# Side-chain recognition between a nanobody and a DUF86 protein

The target is a DUF86 domain-containing protein from Bradyrhizobium, and the sequence shown may represent one domain of it. The site is a mostly helical surface with adjoining loops, offering nonpolar, polar and charged side chains.

Target sequence: MAPSKTPAIRLLHIIGEAEAINRALDGVLRMDFEDSWVLQRAVEHGLLIISEAAKSLPSDLKDNAPNVAWRKIETLGNFLRHEYRDVDPELIWSITQDYLPNFLAAVRLLAESLREVESV

The binder is a 120-residue nanobody, numbered sequentially rather than by an antibody scheme.

Starting sequence: EVQLVESGGGVVQPGGSLRLSCAASGFTFSETEMSWVRQAPGKGPEWVSSIVSSGLLILYADSVKGRFTISRDNSKNTLYLQMNSLRPEDTALYYCAKDKGWFLVDYEYSSQGTLVTVSS

Computed backbone of the complex, before any changes:
Amino acid sequence: MAPSKTPAIRLLHIIGEAEAINRALDGVLRMDFEDSWVLQRAVEHGLLIISEAAKSLPSDLKDNAPNVAWRKIETLGNFLRHEYRDVDPELIWSITQDYLPNFLAAVRLLAESLREVESV
Amino acid sequence: EVQLVESGGGVVQPGGSLRLSCAASGFTFSETEMSWVRQAPGKGPEWVSSIVSSGLLILYADSVKGRFTISRDNSKNTLYLQMNSLRPEDTALYYCAKDKGWFLVDYEYSSQGTLVTVSS
Repeated sequence: MAPSKTPAIRLLHIIGEAEAINRALDGVLRMDFEDSWVLQRAVEHGLLIISEAAKSLPSDLKDNAPNVAWRKIETLGNFLRHEYRDVDPELIWSITQDYLPNFLAAVRLLAESLREVESV
Repeated sequence: EVQLVESGGGVVQPGGSLRLSCAASGFTFSETEMSWVRQAPGKGPEWVSSIVSSGLLILYADSVKGRFTISRDNSKNTLYLQMNSLRPEDTALYYCAKDKGWFLVDYEYSSQGTLVTVSS
């Protein structure tokens, strides 16, 4: 079994990136995001980091959060890397507003469960 | 009442092709994310592919990428799965589902699916 600290660090990276996306978009209107090359690239890269970090998580850890669609999160990075020219800013915006918050909440709960096990 | 009726399953030899259809009614299909999920004998459900309402984001499980193509026709309230280069491990009962959670597992089914059998 890999040390518990390594999976916890991966979850903190996911949480940190999702929170950074949220901070970058705080107070930002959809139209402003769609007109901002800088924000679009920052958010896209943050989503890529989240996808890569999810891929590196142990499968037995992911089995402890079966309510998370881990395979979809993992494949999002492939879409962003290979379909770059077809990525619509409206789509990236909807991912951050409609899908990311519930994912972040689920990952926070998973990270807390690992911290409690590690502390006991 | 949500209704999802799958069709197009059958028996094919390895390397063959099938096209699955899913006729949807009882909800606003054009605003709903949709998924294909399959269940092989003796195994749990396996996510196959998902498509957002606009069709602009499509994700595939690694096991089917390059062989399967998901599509939708919002004017006909129909979801499709084109399956090429079929393998014996693709043998399963295939369900279409409303994908209410996208990155969280939350599927709604309303039929018994369509059986695909790949054998020589």

All structures and binding outcomes described here are computed, not measured.

## Step 1. Leu104Tyr + Val105Gly

With Leu104Tyr + Val105Gly, affinity for the target is predicted to fall sharply. In the starting design, Leu104 rests against target Val68 and Asn102, while Val105 contacts target Asn67 and Ala69 and shares a backbone hydrogen bond with the former. Tyrosine may crowd this patch and glycine may loosen the backbone, but the variant yields no reliable complex to inspect. Neither substitution is kept.

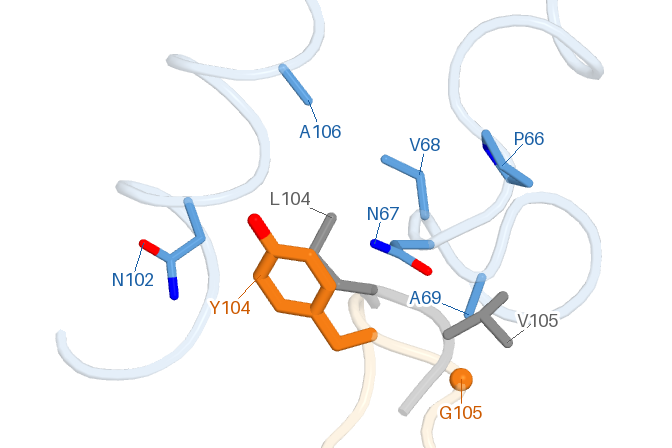
Leu104Tyr + Val105Gly, with old side chains in gray, new ones in orange, and target residues including Asn67, Val68, Ala69 and Asn102 in blue. Dashes in these pictures mark polar contacts in a single prediction; some don't hold up in repeat predictions, and the text doesn't count them.

## Step 2. Trp102Leu + Leu104Tyr

Compared with the starting design, Trp102Leu + Leu104Tyr is judged far worse in predicted binding. Trp102 originally lies against target Tyr99 and makes a backbone hydrogen bond to target Lys72. The new contacts are uncertain. Tyrosine at 104 is shared with step 1, which casts suspicion on it without isolating its effect.

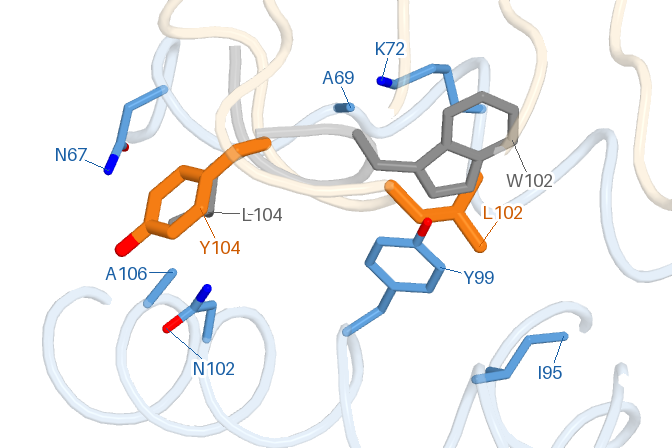
Trp102Leu + Leu104Tyr beside target Lys72, Ile95, Tyr99 and Asn102.

## Step 3. Leu56Arg + Trp102Asp

After Leu56Arg + Trp102Asp, the binder is expected to hold the target much more loosely. Leu56 originally touches target Asp88, with which arginine could in principle pair, but no dependable arrangement emerges. Aspartate at 102 may be costly because it replaces the ring beside target Tyr99 with a small charged group. The starting design stands.

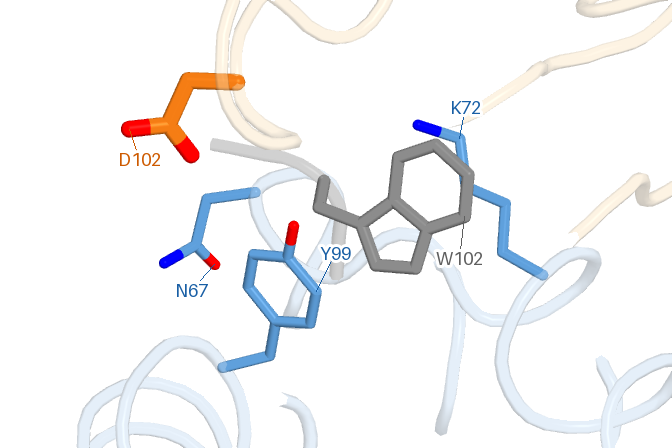
Trp102Asp laid onto the starting pose, with target Asn67, Lys72 and Tyr99.

## Step 4. Tyr107Asp

The Tyr107Asp variant should, by prediction, bind far less tightly than the starting design. Tyr107 only grazes target Lys72, and the variant cannot be placed reliably. An acid near a lysine looks attractive, but the aromatic ring may help support the binder's own loop in a way aspartate cannot.

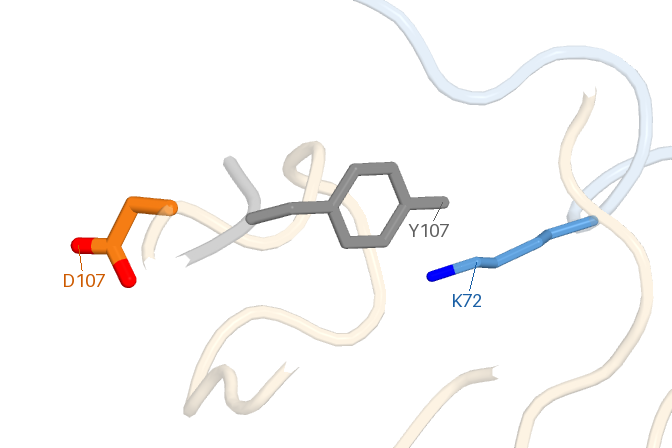
Tyr107Asp laid onto the starting pose, with target Lys72.

## Step 5. Leu57Phe + Asp99Glu

In the Leu57Phe + Asp99Glu variant, the modelled hold on the target is much weaker. Leu57 normally sits against target Phe79 and Leu91, and binder Asp99 forms a salt bridge with target Lys72. Both substitutions preserve chemical character while adding size, so either might spoil a close fit, though no trustworthy structure shows this. Both are discarded.

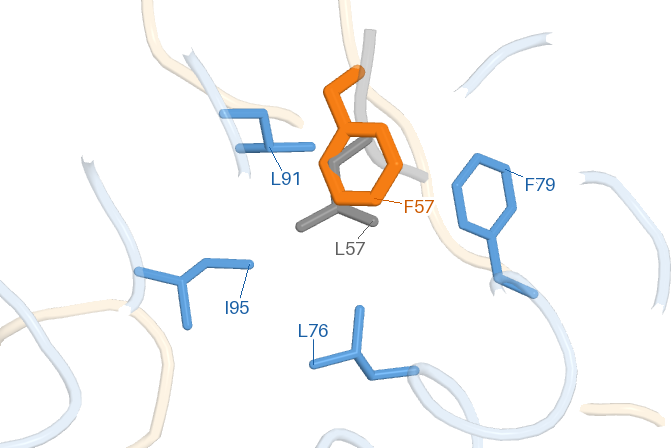
Leu57Phe among target Leu76, Phe79, Leu91 and Ile95.

## Step 6. Ile58Leu

With Ile58Leu introduced, computed affinity drops steeply. Ile58 makes only marginal contact with target Phe79, and the variant has no well-defined binding mode. The contacts do not explain so large an effect from moving one methyl branch. The starting design remains the best design so far.

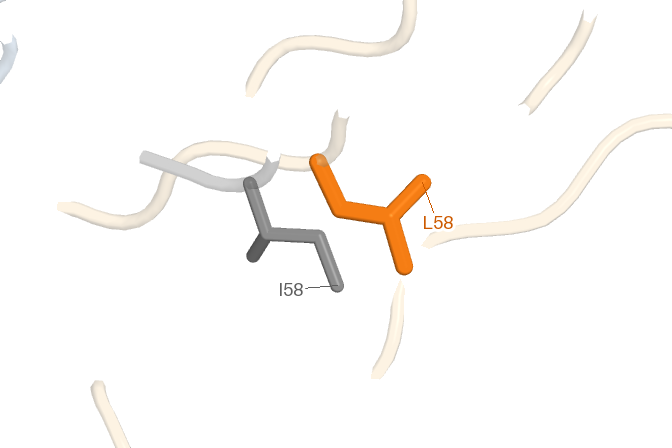
Ile58Leu, with no target residue near enough to be drawn.

## Step 7. Trp102Leu + Phe103Gln

Given Trp102Leu + Phe103Gln, affinity is expected to decrease greatly. Binder Phe103 nestles among target Lys72, Ile73, Leu76 and Tyr99, and its backbone bonds to that of target Ala69. Polar glutamine would plausibly fill this largely nonpolar space poorly. However, the new geometry is uncertain and position 102 changes too. The pair is dropped.

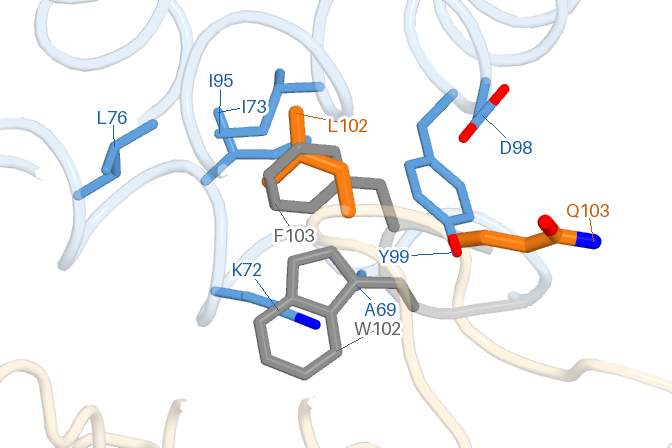
Trp102Leu + Phe103Gln with target Ala69, Lys72, Ile73, Leu76 and Tyr99.

## Step 8. Ser50Trp

Set against the starting design, Ser50Trp has far worse predicted binding. The small Ser50 forms a hydrogen bond with target Lys72. No credible complex is obtained with tryptophan, whose rigid double ring may be too bulky for this position.

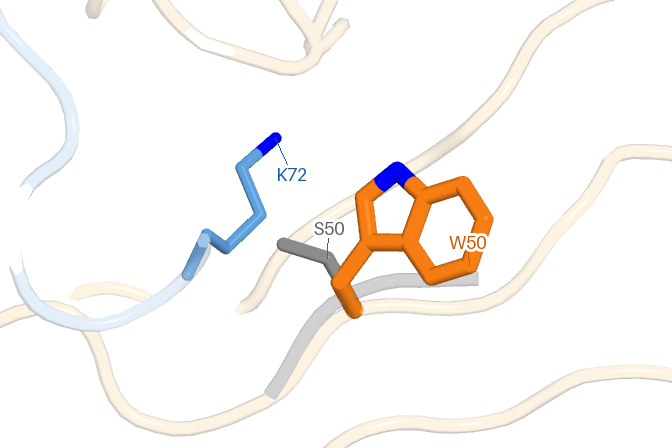
Ser50Trp beside target Lys72.

## Step 9. Ser50Asp + Val105Leu

After Ser50Asp + Val105Leu, the modelled binder grips far more loosely than the starting design. Aspartate might have turned the serine's hydrogen bond to target Lys72 into a salt bridge, but no reliable structure supports this. That lysine already pairs with binder Asp99, so a second acid may be unwelcome. Alternatively, leucine may fit target Asn67 and Ala69 less well than valine.

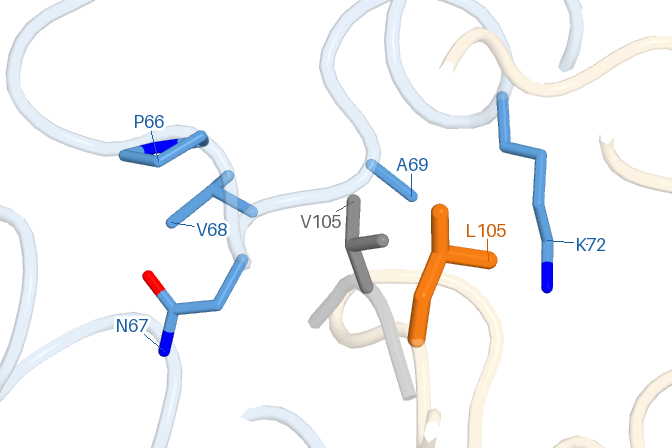
Val105Leu with target Pro66, Asn67, Val68, Ala69 and Lys72.

## Step 10. Tyr107Glu

The Tyr107Glu variant is expected to bind much less tightly than the starting design. Glutamate reaches farther than aspartate, yet no convincing interaction replaces the tyrosine's light touch on target Lys72. With step 4, this suggests that the trouble is the lost ring or added charge rather than reach.

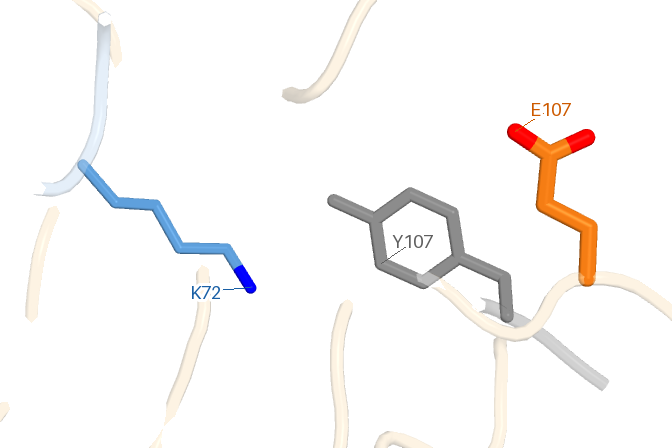
Tyr107Glu laid onto the starting pose, with target Lys72.

## Step 11. Ile58Val + Leu104Phe

In the Ile58Val + Leu104Phe variant, the predicted hold is far weaker. Valine trims a residue that scarcely meets target Phe79, and phenylalanine enlarges the one against target Val68 and Asn102. Their new contacts are unresolved. An aromatic residue at 104 again accompanies a loss, though never on its own. Neither substitution is retained.

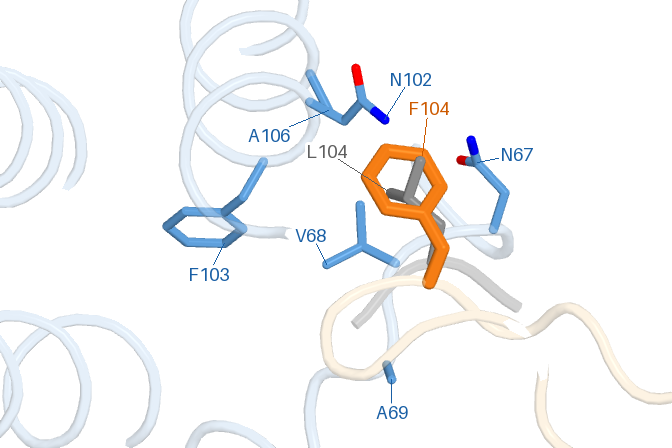
Leu104Phe near target Val68, Asn102, Phe103 and Ala106.

## Step 12. Phe103His

With Phe103His introduced, predicted affinity falls far below that of the starting design. Histidine keeps a flat ring but is smaller and more polar, and the variant finds no settled position on the target. This single substitution suggests that the space bounded by target Ile73, Leu76 and Tyr99 needs a substantial hydrophobic group, consistent with step 7.

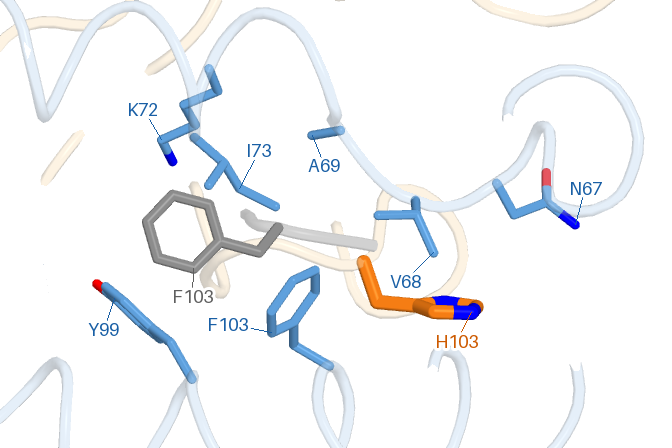
Phe103His with target Ala69, Lys72, Ile73 and Tyr99.

## Step 13. Trp102Leu

With Trp102Leu alone, affinity is predicted to increase. Leucine keeps the tryptophan's backbone hydrogen bond to target Lys72 and its contact with target Tyr99. Elsewhere, binder Trp47 reaches target Thr75, binder Gly101 gains a backbone hydrogen bond to target Lys72, and binder Phe103 meets target Ile95. The lysine loses its hydrogen bond with binder Ser50 and its packing with binder Phe103.

The smaller side chain may let the loop settle more comfortably. The losses in steps 2 and 7 now point toward the accompanying substitutions. This variant becomes the best design so far.

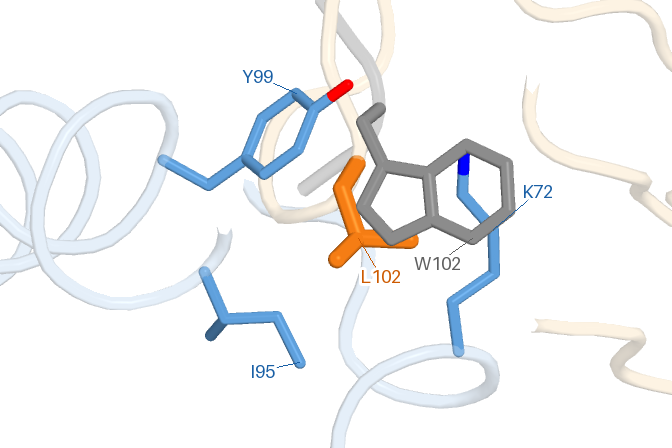
Trp102Leu beside target Lys72, Ile95 and Tyr99.

## Step 14. Glu33Asp + Ser50Met

Against the best design so far, Glu33Asp + Ser50Met is judged better in computed binding. Glu33, hydrogen-bonded to target Tyr99 at the start, by now only brushes it, and the shorter aspartate restores the bond. Methionine, like the serine it replaces, hardly engages target Lys72, while binder Leu102 gains contact with target Ile95. The restored bond is a plausible cause, but the substitutions are not separated. Both are carried forward.

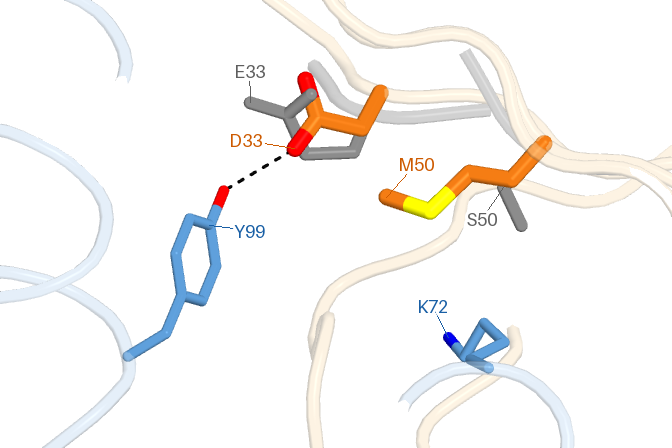
Glu33Asp + Ser50Met with target Lys72 and Tyr99.

## Step 15. Leu102Phe

After Leu102Phe, the binder is predicted to hold on about as tightly as the best design so far. Both side chains lie against target Ile95 and Tyr99. A backbone hydrogen bond to target Lys72 shifts from binder Gly101 to Phe102, apparently an even exchange. Leucine stays.

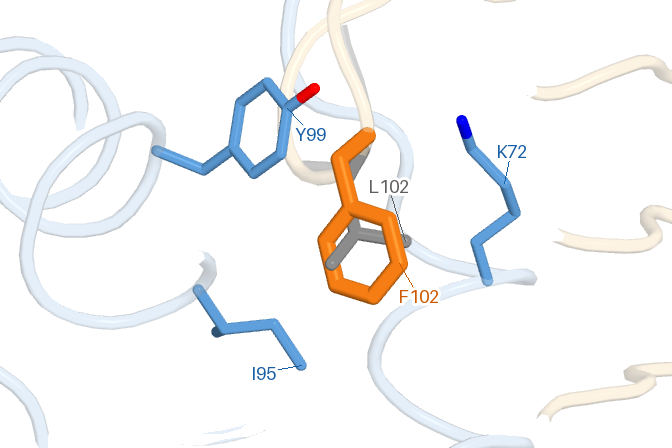
Leu102Phe beside target Lys72, Ile95 and Tyr99.

## Step 16. Met50Ser + Ile58Leu

The Met50Ser + Ile58Leu variant is expected to bind more tightly than the best design so far. Positions 50 and 58 remain at the fringes of target Lys72 and Phe79, respectively, so the effect seems indirect. Target Lys72 gains a hydrogen bond with binder Tyr107 and packing with binder Phe103, and its backbone partner switches from Gly101 to Leu102. Binder Leu102 and Phe103 lose contact with target Ile95.

Both substitutions are kept. The contrast with step 6 suggests that the effect of Leu58 depends on the surrounding sequence.

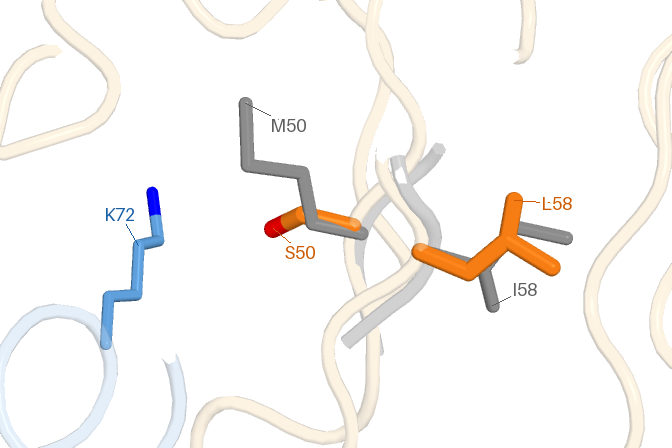
Met50Ser + Ile58Leu with target Lys72.

## Step 17. Val52Leu + Leu56Met

In the Val52Leu + Leu56Met variant, the modelled hold is weaker. Leu52 skims target Leu91 as well as Tyr99, and Met56 adds target Glu90 to existing contacts with Asp88 and Leu91. Binder Phe103 shifts from target Lys72 to Ile95, and the lysine loses its bond with binder Tyr107 while regaining one with Gly101. The longer side chains may unsettle this central arrangement, and neither is kept.

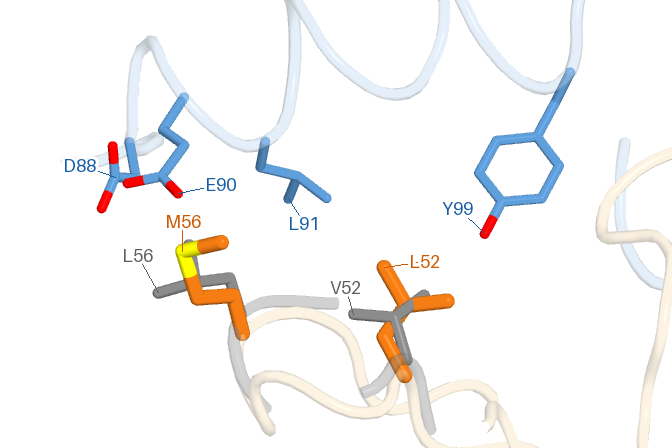
Val52Leu + Leu56Met with target Asp88, Glu90, Leu91 and Tyr99.

## The resulting design

The best design overall comes from step 16. It carries Glu33Asp + Ile58Leu + Trp102Leu, has a confidently modelled interface, and is predicted to bind far better than the start.

Final sequence: EVQLVESGGGVVQPGGSLRLSCAASGFTFSETDMSWVRQAPGKGPEWVSSIVSSGLLLLYADSVKGRFTISRDNSKNTLYLQMNSLRPEDTALYYCAKDKGLFLVDYEYSSQGTLVTVSS

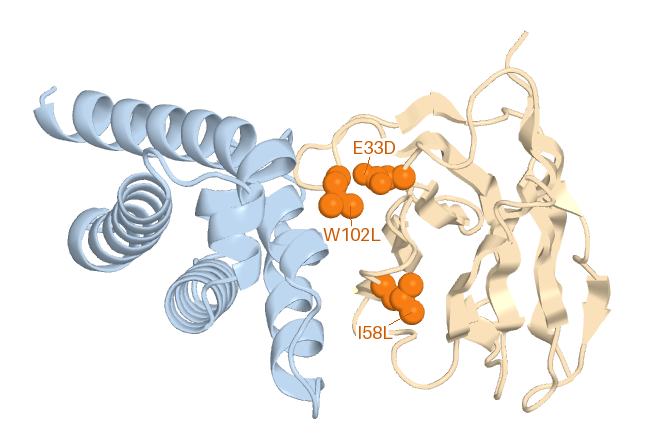
The whole final complex, with the target pale blue, the binder pale orange, and side chains that differ from the start as orange spheres.

## What the target asks of a binder

The predictions favor a binder that surrounds target Lys72 with a salt bridge from Asp99 and hydrogen bonds from Tyr107 and the backbone at 102. They also favor phenylalanine at 103 against target Ile73, Leu76 and Tyr99. That tyrosine is further served by a short acid at binder position 33 and by leucine or phenylalanine at 102.

Around this core, the favored contacts are mostly nonpolar. Binder Trp47 and Leu59 cover target Lys72 and Thr75, and binder Leu56 and Leu57 meet target Leu91. Binder Leu104 and Val105 follow the target loop from Asn67 to Ala69, where the two backbones pair.

The predictions disfavor acids at binder position 107, polar residues at 103 and tryptophan at 50. On weaker evidence from paired substitutions, they also disfavor aromatic residues at 104, aspartate at 102, and larger side chains at 52, 56, 57 and 99.